Side-chain edits in a minibinder against an Lrp/AsnC family regulator

The target is an Lrp/AsnC family transcriptional regulator from Thermoprotei.

Target sequence: MEAVLLINCIPGKEDEISQKLRTLPWVKVVYLVYGTYDIVVVIDVPTRDDLRTLVTKHIRGINGILSTTTLLVYERYEGLSV

Starting binder sequence: QSRRRVVLLPTPAGNGESLLVLIDRRGRILAMYAVEEGGELVRPSEEIERLRRALYAAAGSAEAIVDVLRRYLPPEEVERHRRALRRLQ

This is the structural model for those sequences.
Amino acid sequence: MEAVLLINCIPGKEDEISQKLRTLPWVKVVYLVYGTYDIVVVIDVPTRDDLRTLVTKHIRGINGILSTTTLLVYERYEGLSV
Amino acid sequence: QSRRRVVLLPTPAGNGESLLVLIDRRGRILAMYAVEEGGELVRPSEEIERLRRALYAAAGSAEAIVDVLRRYLPPEEVERHRRALRRLQ
């Protein structure tokens, strides 16, 4: 199952946090973003229980994360290949 | 790619549904995700599909993308996304 985490963090910690996130299992990609959120994490995980464990035991424990929002993906669209 | 700064454009449809759009420095669309909190939706709404198609047509131009957003989103949300797109340039 695929999910997206929207993360806010302490200003200036984005690079450090993104590096830690990339070491975790089932994390496909980590984006640094502008706007309402600081980091977007795309996750592909076997089960909802595995997703809950990853978020609650591993991601939220990373120093500097202020909040996480988990959204479930029901459709993915590829970018334009130009 | 994994360390690039891109824009995230959440577009709520009033039912918890959002279209997340990842755009690079050149205004190219890298990916779009139809997402929601409850996991109850099985396909995108007509509004999300219309927005997705319009964004694909505007790809490559930050100004064109902002013009699309003005047609589908409240002004305060458009300004938020406009600011994010300006920070890529």

No experiment stands behind the structures or binding outcomes described here; all are predictions.

The first trial applies Y33->T + A34->S to the starting binder, our initial reference. In the binder's third strand, Y33 rests against target V42, V73 and R76, while A34 pairs its backbone with target Y74 and E75. If you make these edits, predicted binding goes down sharply. No reliable complex emerges, perhaps because threonine cannot cover the surface that the aromatic ring did.

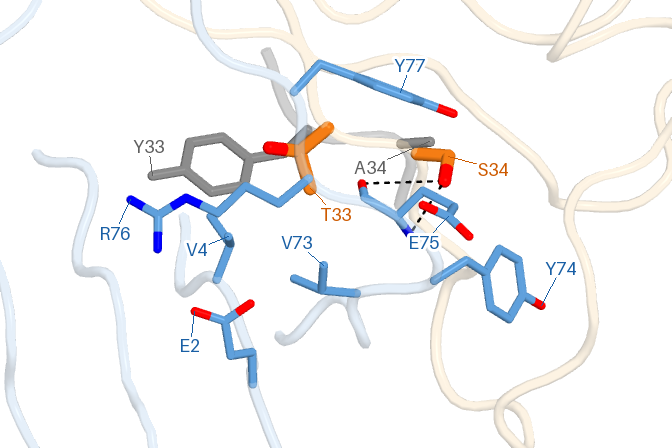
Y33->T + A34->S near target V73 to Y77, with old side chains gray, new ones orange and target residues blue, as in all close-ups. These views use one predicted model apiece and draw its polar contacts as dashes; the description keeps to bonds found in a majority of the models.

Trial 2, G38->E + I48->L, changes a loop and the first helix at positions without steady target contact. If this pair is applied, binding is expected to go up, and the variant becomes the reference. E38 forms a backbone hydrogen bond to target R48, and binder L48 grazes target Y74 and Y77. Either could help by extending the interface.

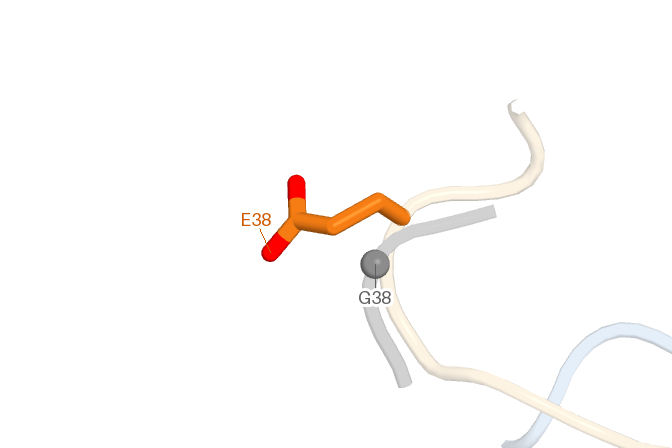
G38->E, with no target residue near enough to draw.

Trial 3 is L30->T + M32->L. These third-strand residues make backbone bonds to target G79 and Y77 respectively, and M32 also leans on that tyrosine. Prediction places the variant below the reference. L32 retains methionine's contacts, but T30 loses its bond, which may loosen the end of the strand pairing.

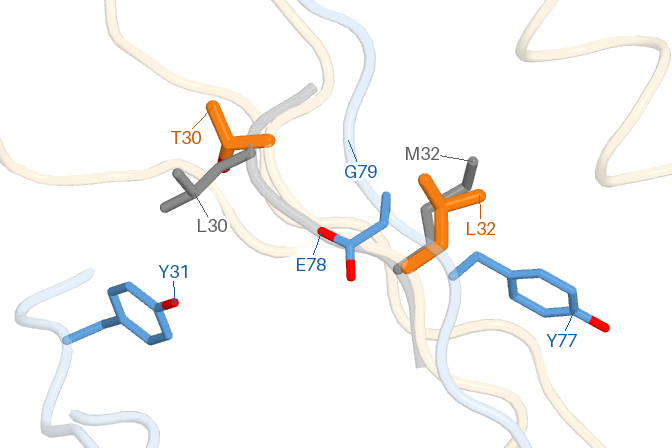
L30->T + M32->L beside target Y31 and Y77 to G79.

Trial 4 combines L20->E, at a second-strand residue touching target V4 and L71, with L30->V, at the partner of target G79. Make these edits and predicted binding falls steeply. V30 keeps its backbone bond and reaches target Y31, whereas E20 only brushes target L6 and L71. A carboxylate in this hydrophobic patch is the likelier cost.

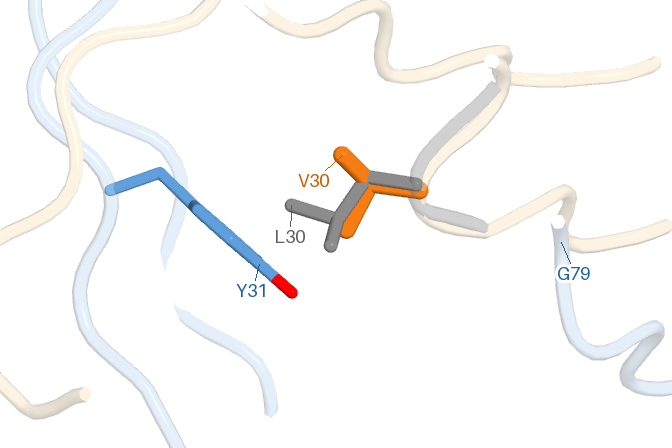
L30->V beside target Y31 and G79.

In trial 5, L41->P + R52->L, the original loop leucine lies against target Y74 and the helical arginine against target Y77. With both applied, binding is expected to drop considerably. L52 still meets its tyrosine, but P41 largely withdraws and contacts shift near the binder's N-terminus. Proline may cover the ring less well.

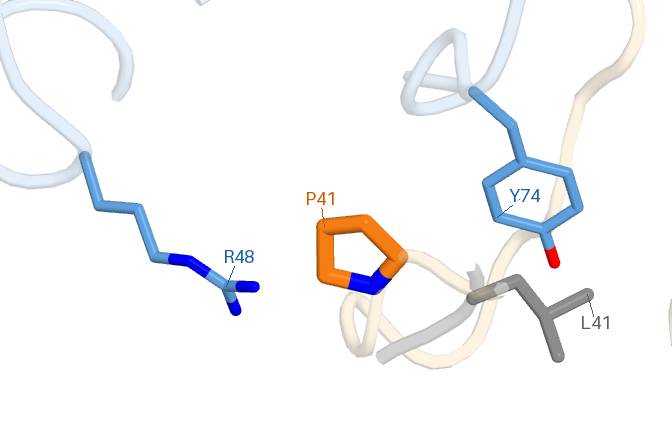
L41->P near target R48 and Y74.

Trial 6 is V7->F + P44->W. First-strand V7 contacts target Y34, and loop residue P44 contacts target Y74 and E75. The pair is predicted to rank far below the reference. The model finds no dependable arrangement, suggesting that at least one site lacks room for a large ring.

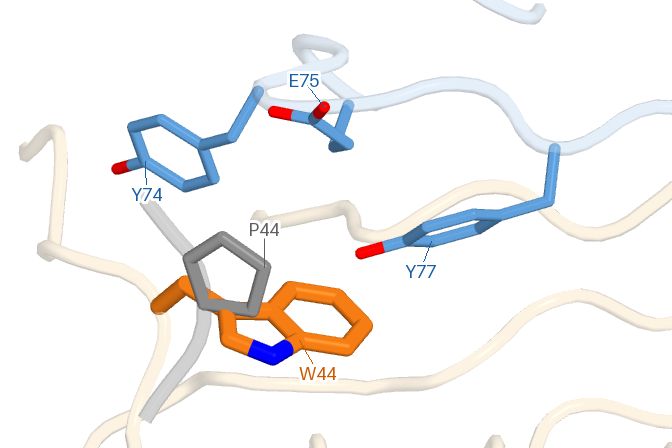
P44->W beside target Y74, E75 and Y77.

Trial 7, E17->D + L19->I, concerns the second strand, where E17 hydrogen-bonds to target Y74 and L19 lies against target Y77. If you make these substitutions, predicted binding falls greatly. The binder's placement becomes uncertain. Both edits conserve chemistry, so reach or branching may matter here.

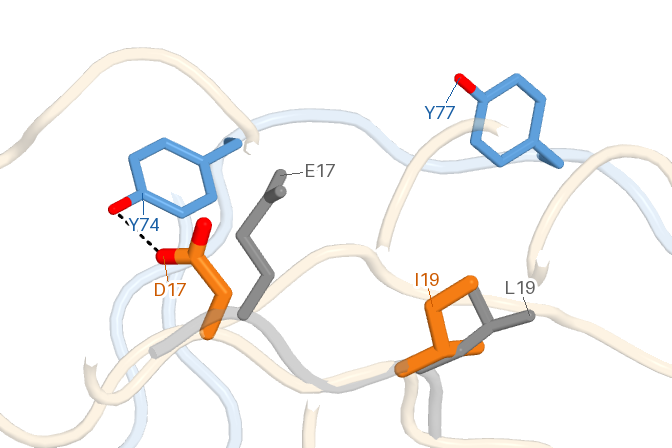
E17->D + L19->I beside target Y74 and Y77.

Trial 8, L19->N + E49->Q, alters two partners of target Y77: the leucine against it and a helical glutamate hydrogen-bonded to it. If these are applied, binding is expected to decline sharply. No credible pose results. Asparagine plausibly removes nonpolar cover, while glutamine is a weaker hydrogen-bond acceptor.

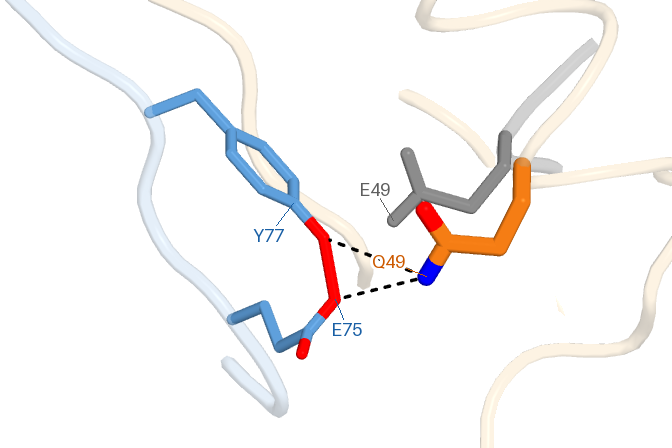
E49->Q near target E75 and Y77.

Trial 9 is L22->F + M32->R, at strand residues touching target Y31 and Y77 respectively. The calculation puts this variant far below the reference. It yields no trustworthy complex; added bulk or a partly buried charge could be responsible.

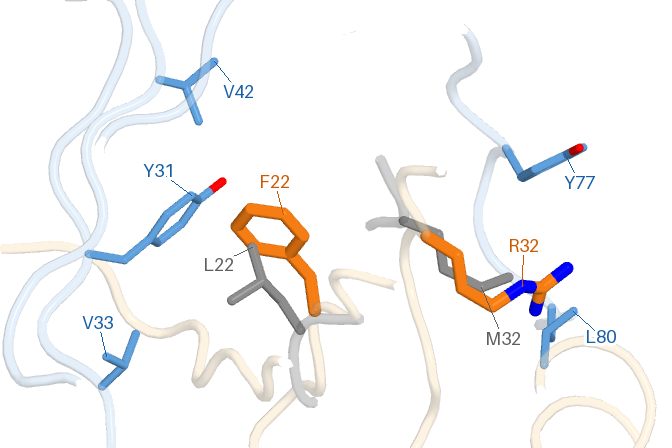
L22->F + M32->R among target Y31, V33, V42, Y77 and L80.

Trial 10 is E36->Q + L41->P. Both original residues touch target Y74, and E36 also pairs its backbone with target L72. Make this pair and predicted binding goes down. These contacts all persist and binder E37 gains one with target L71, so they do not explain the loss.

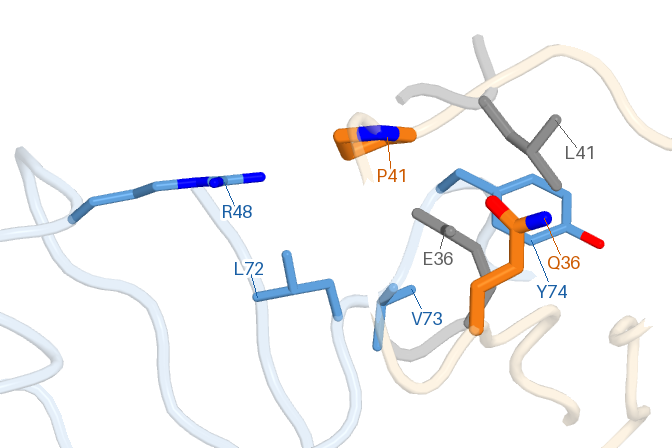
E36->Q + L41->P near target R48 and L72 to Y74.

Trial 11 is V6->L + L41->I. First-strand V6 touches target Y31 and makes backbone bonds to target L32 and Y34, while L41 meets target Y74. With these edits applied, binding is expected to rise, and they are carried forward. Both positions keep their partners, while binder P10 reaches target Y37 and binder L20 reaches target L6. The reshaped hydrophobic side chains may seat the binder more closely.

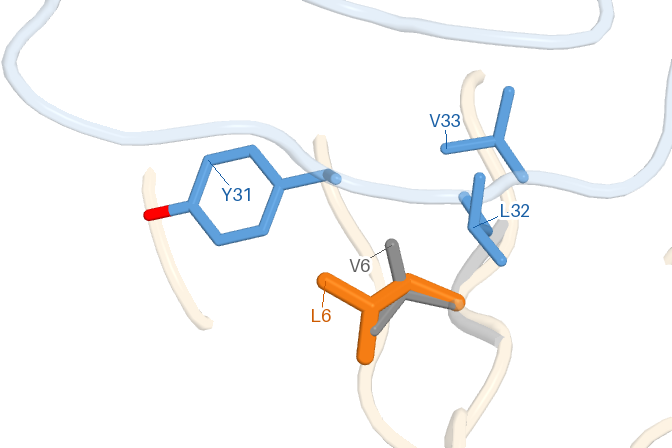
V6->L beside target Y31, L32 and V33.

Trial 12, M32->Q + R87->E, replaces a strand partner of target Y77 and a third-helix partner of target Y34. Prediction ranks it far beneath the reference. Q32 preserves methionine's contacts, but E87 disengages and binder L8 loses its backbone bond to target Y34. Arginine's long side chain may help hold that region together.

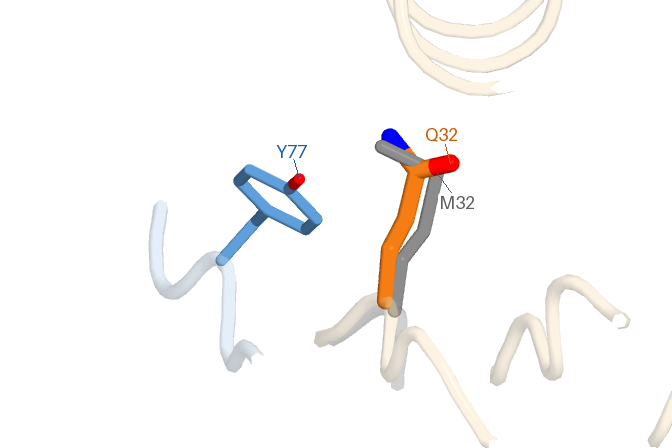
M32->Q beside target Y77.

Trial 13 is R3->S + V7->A. R3, in the N-terminal loop, only skims target D15, and V7 lies against target Y34. If you make these edits, predicted binding goes up, giving a new reference. S3 hydrogen-bonds to target D15, A7 keeps only a faint contact, and binder Y56 bonds to the backbone of target E78. A short hydroxyl side chain may suit the aspartate better than a mobile arginine.

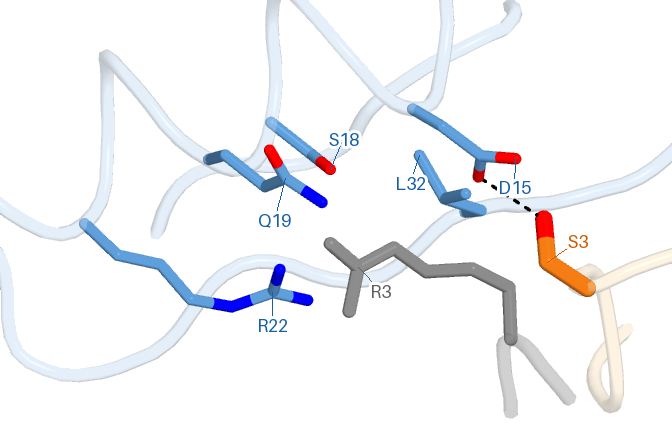
R3->S near target D15, S18, Q19, R22 and L32.

Trial 14 is L30->T + V42->P. L30 now touches target Y31 as well as bonding to target G79, while loop residue V42 grazes target Y74. If the pair is applied, binding is expected to fall. T30 keeps the backbone bond but leaves the ring, and P42 loses contact. Both threonine variants fare worse, consistent with a preference for leucine at position 30.

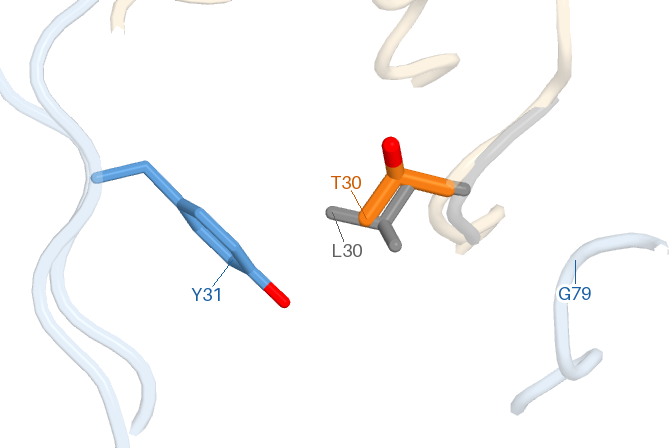
L30->T beside target Y31 and G79.

Trial 15 is P44->R + L48->V. P44 sits against target Y74 and E75, and L48 lightly meets target Y74 and Y77. The computed outcome lies far below the reference. R44 gains a salt bridge to target E75, but V48 loses target Y77 and binder I41 loses target Y74. The charge pair apparently cannot offset poorer packing or a more flexible loop.

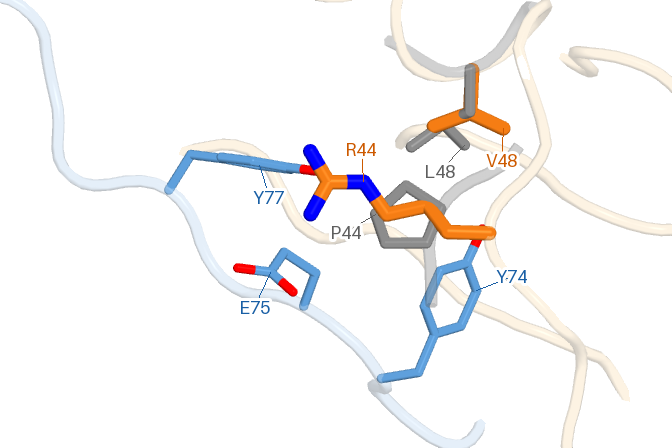
P44->R + L48->V near target Y74, E75 and Y77.

Trial 16, E17->Y + R52->H, replaces the hydrogen-bond partner of target Y74 and the arginine against target Y77. Make these edits and predicted binding drops heavily. Both new rings touch their tyrosines, but the hydrogen bond disappears and binder E36 and I41 lose target Y74. Y17 may crowd these neighbours out.

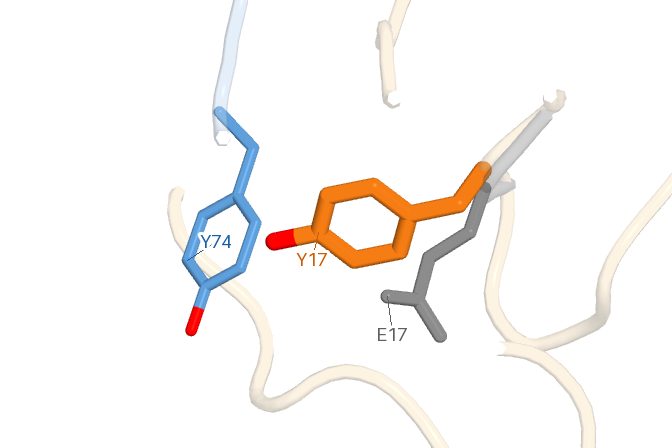
E17->Y beside target Y74.

Trial 17 is L8->H + E36->D. First-strand L8 nestles among target V33, Y37 and V40 and bonds to the backbone of target Y34; E36 engages target L72 and Y74. With both applied, binding is expected to fall steeply. No pose is reliable, possibly because polar histidine suits the hydrophobic pocket poorly.

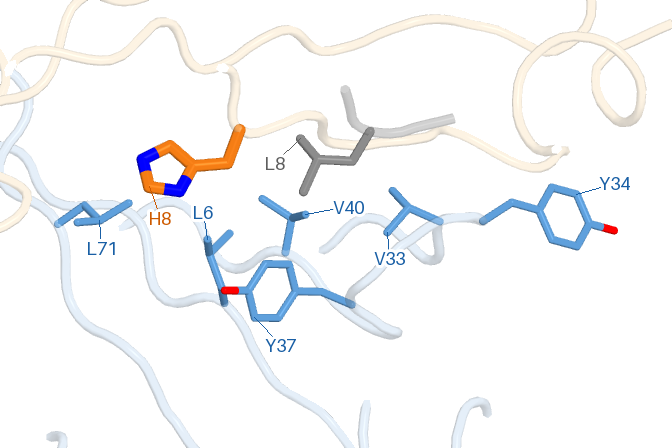
L8->H, laid onto the earlier design's pose, among target L6, V33, Y34, Y37, V40 and L71.

Trial 18, R52->F + L88->R, changes helical residues contacting target Y77 and Y34 respectively. Prediction places it far below the reference. F52 keeps its contact, but R88 disengages, and binder L30 and Y56 lose their bonds to the target's tail. Both ends of the interface may be disturbed.

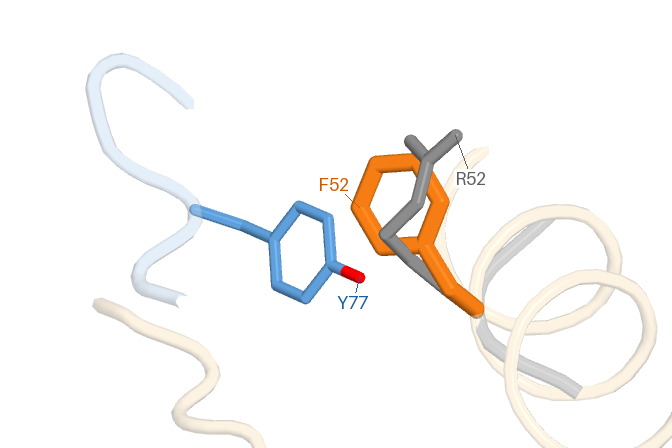
R52->F beside target Y77.

Trial 19 is L22->F + A34->M, at the leucine against target Y31 and the alanine paired with target Y74 and E75. If you make these edits, predicted binding goes down sharply. F22 additionally reaches target V33 and V40, and M34 reaches target Y77, but the binder's first strand rearranges and its L8 loses target V33. The extra bulk appears to displace existing packing.

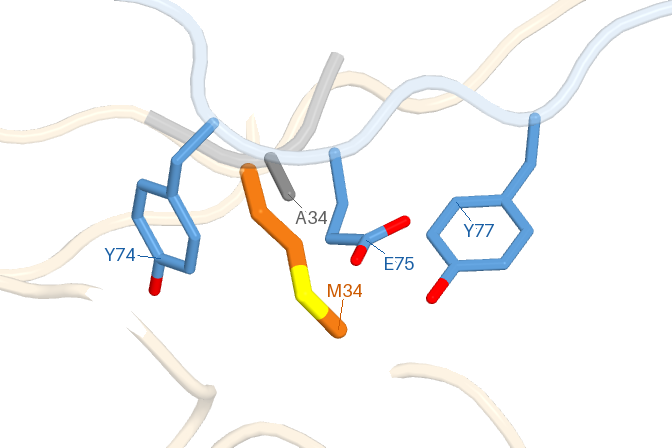
A34->M beside target Y74, E75 and Y77.

The best design is the trial 13 reference, carrying R3->S + V6->L + V7->A + G38->E + L41->I + I48->L. Its modelled interface is confident, and it is predicted to bind far better than the start.

Final binder sequence: QSSRRLALLPTPAGNGESLLVLIDRRGRILAMYAVEEEGEIVRPSEELERLRRALYAAAGSAEAIVDVLRRYLPPEEVERHRRALRRLQ

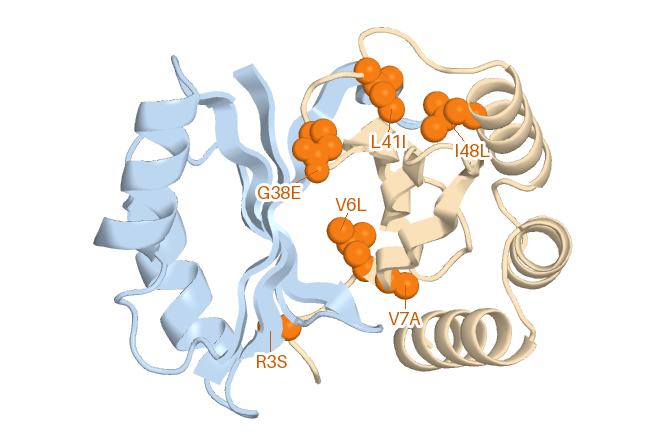
The final complex, with the target pale blue, the binder pale orange and the side chains that differ from the start as orange spheres.

Because every trial pairs two edits, preferences at single positions remain inferences. The predictions favor preserving backbone pairing on two fronts: binder positions 6 and 8 with target Y34, and binder positions 30 to 36 with target L72 to G79. Between them, they favor binder leucines at 6, 8, 20, 22 and 30 and an aromatic Y33 over the target's hydrophobic sheet, with a small alanine at 34.

The target's tyrosines appear to need closely fitted partners. Target Y74 is served by binder E17, E36, I41 and P44, target Y77 by binder L19, M32 and R52, and target Y34 by binder R87 and L88. At the margins, the favored binder has S3 bonding to target D15 and E38 making a backbone bond to target R48. The predictions disfavor polar or charged groups in the hydrophobic patches, larger rings at binder positions 17, 22 and 44, proline at 41, and new contacts gained at the expense of established packing.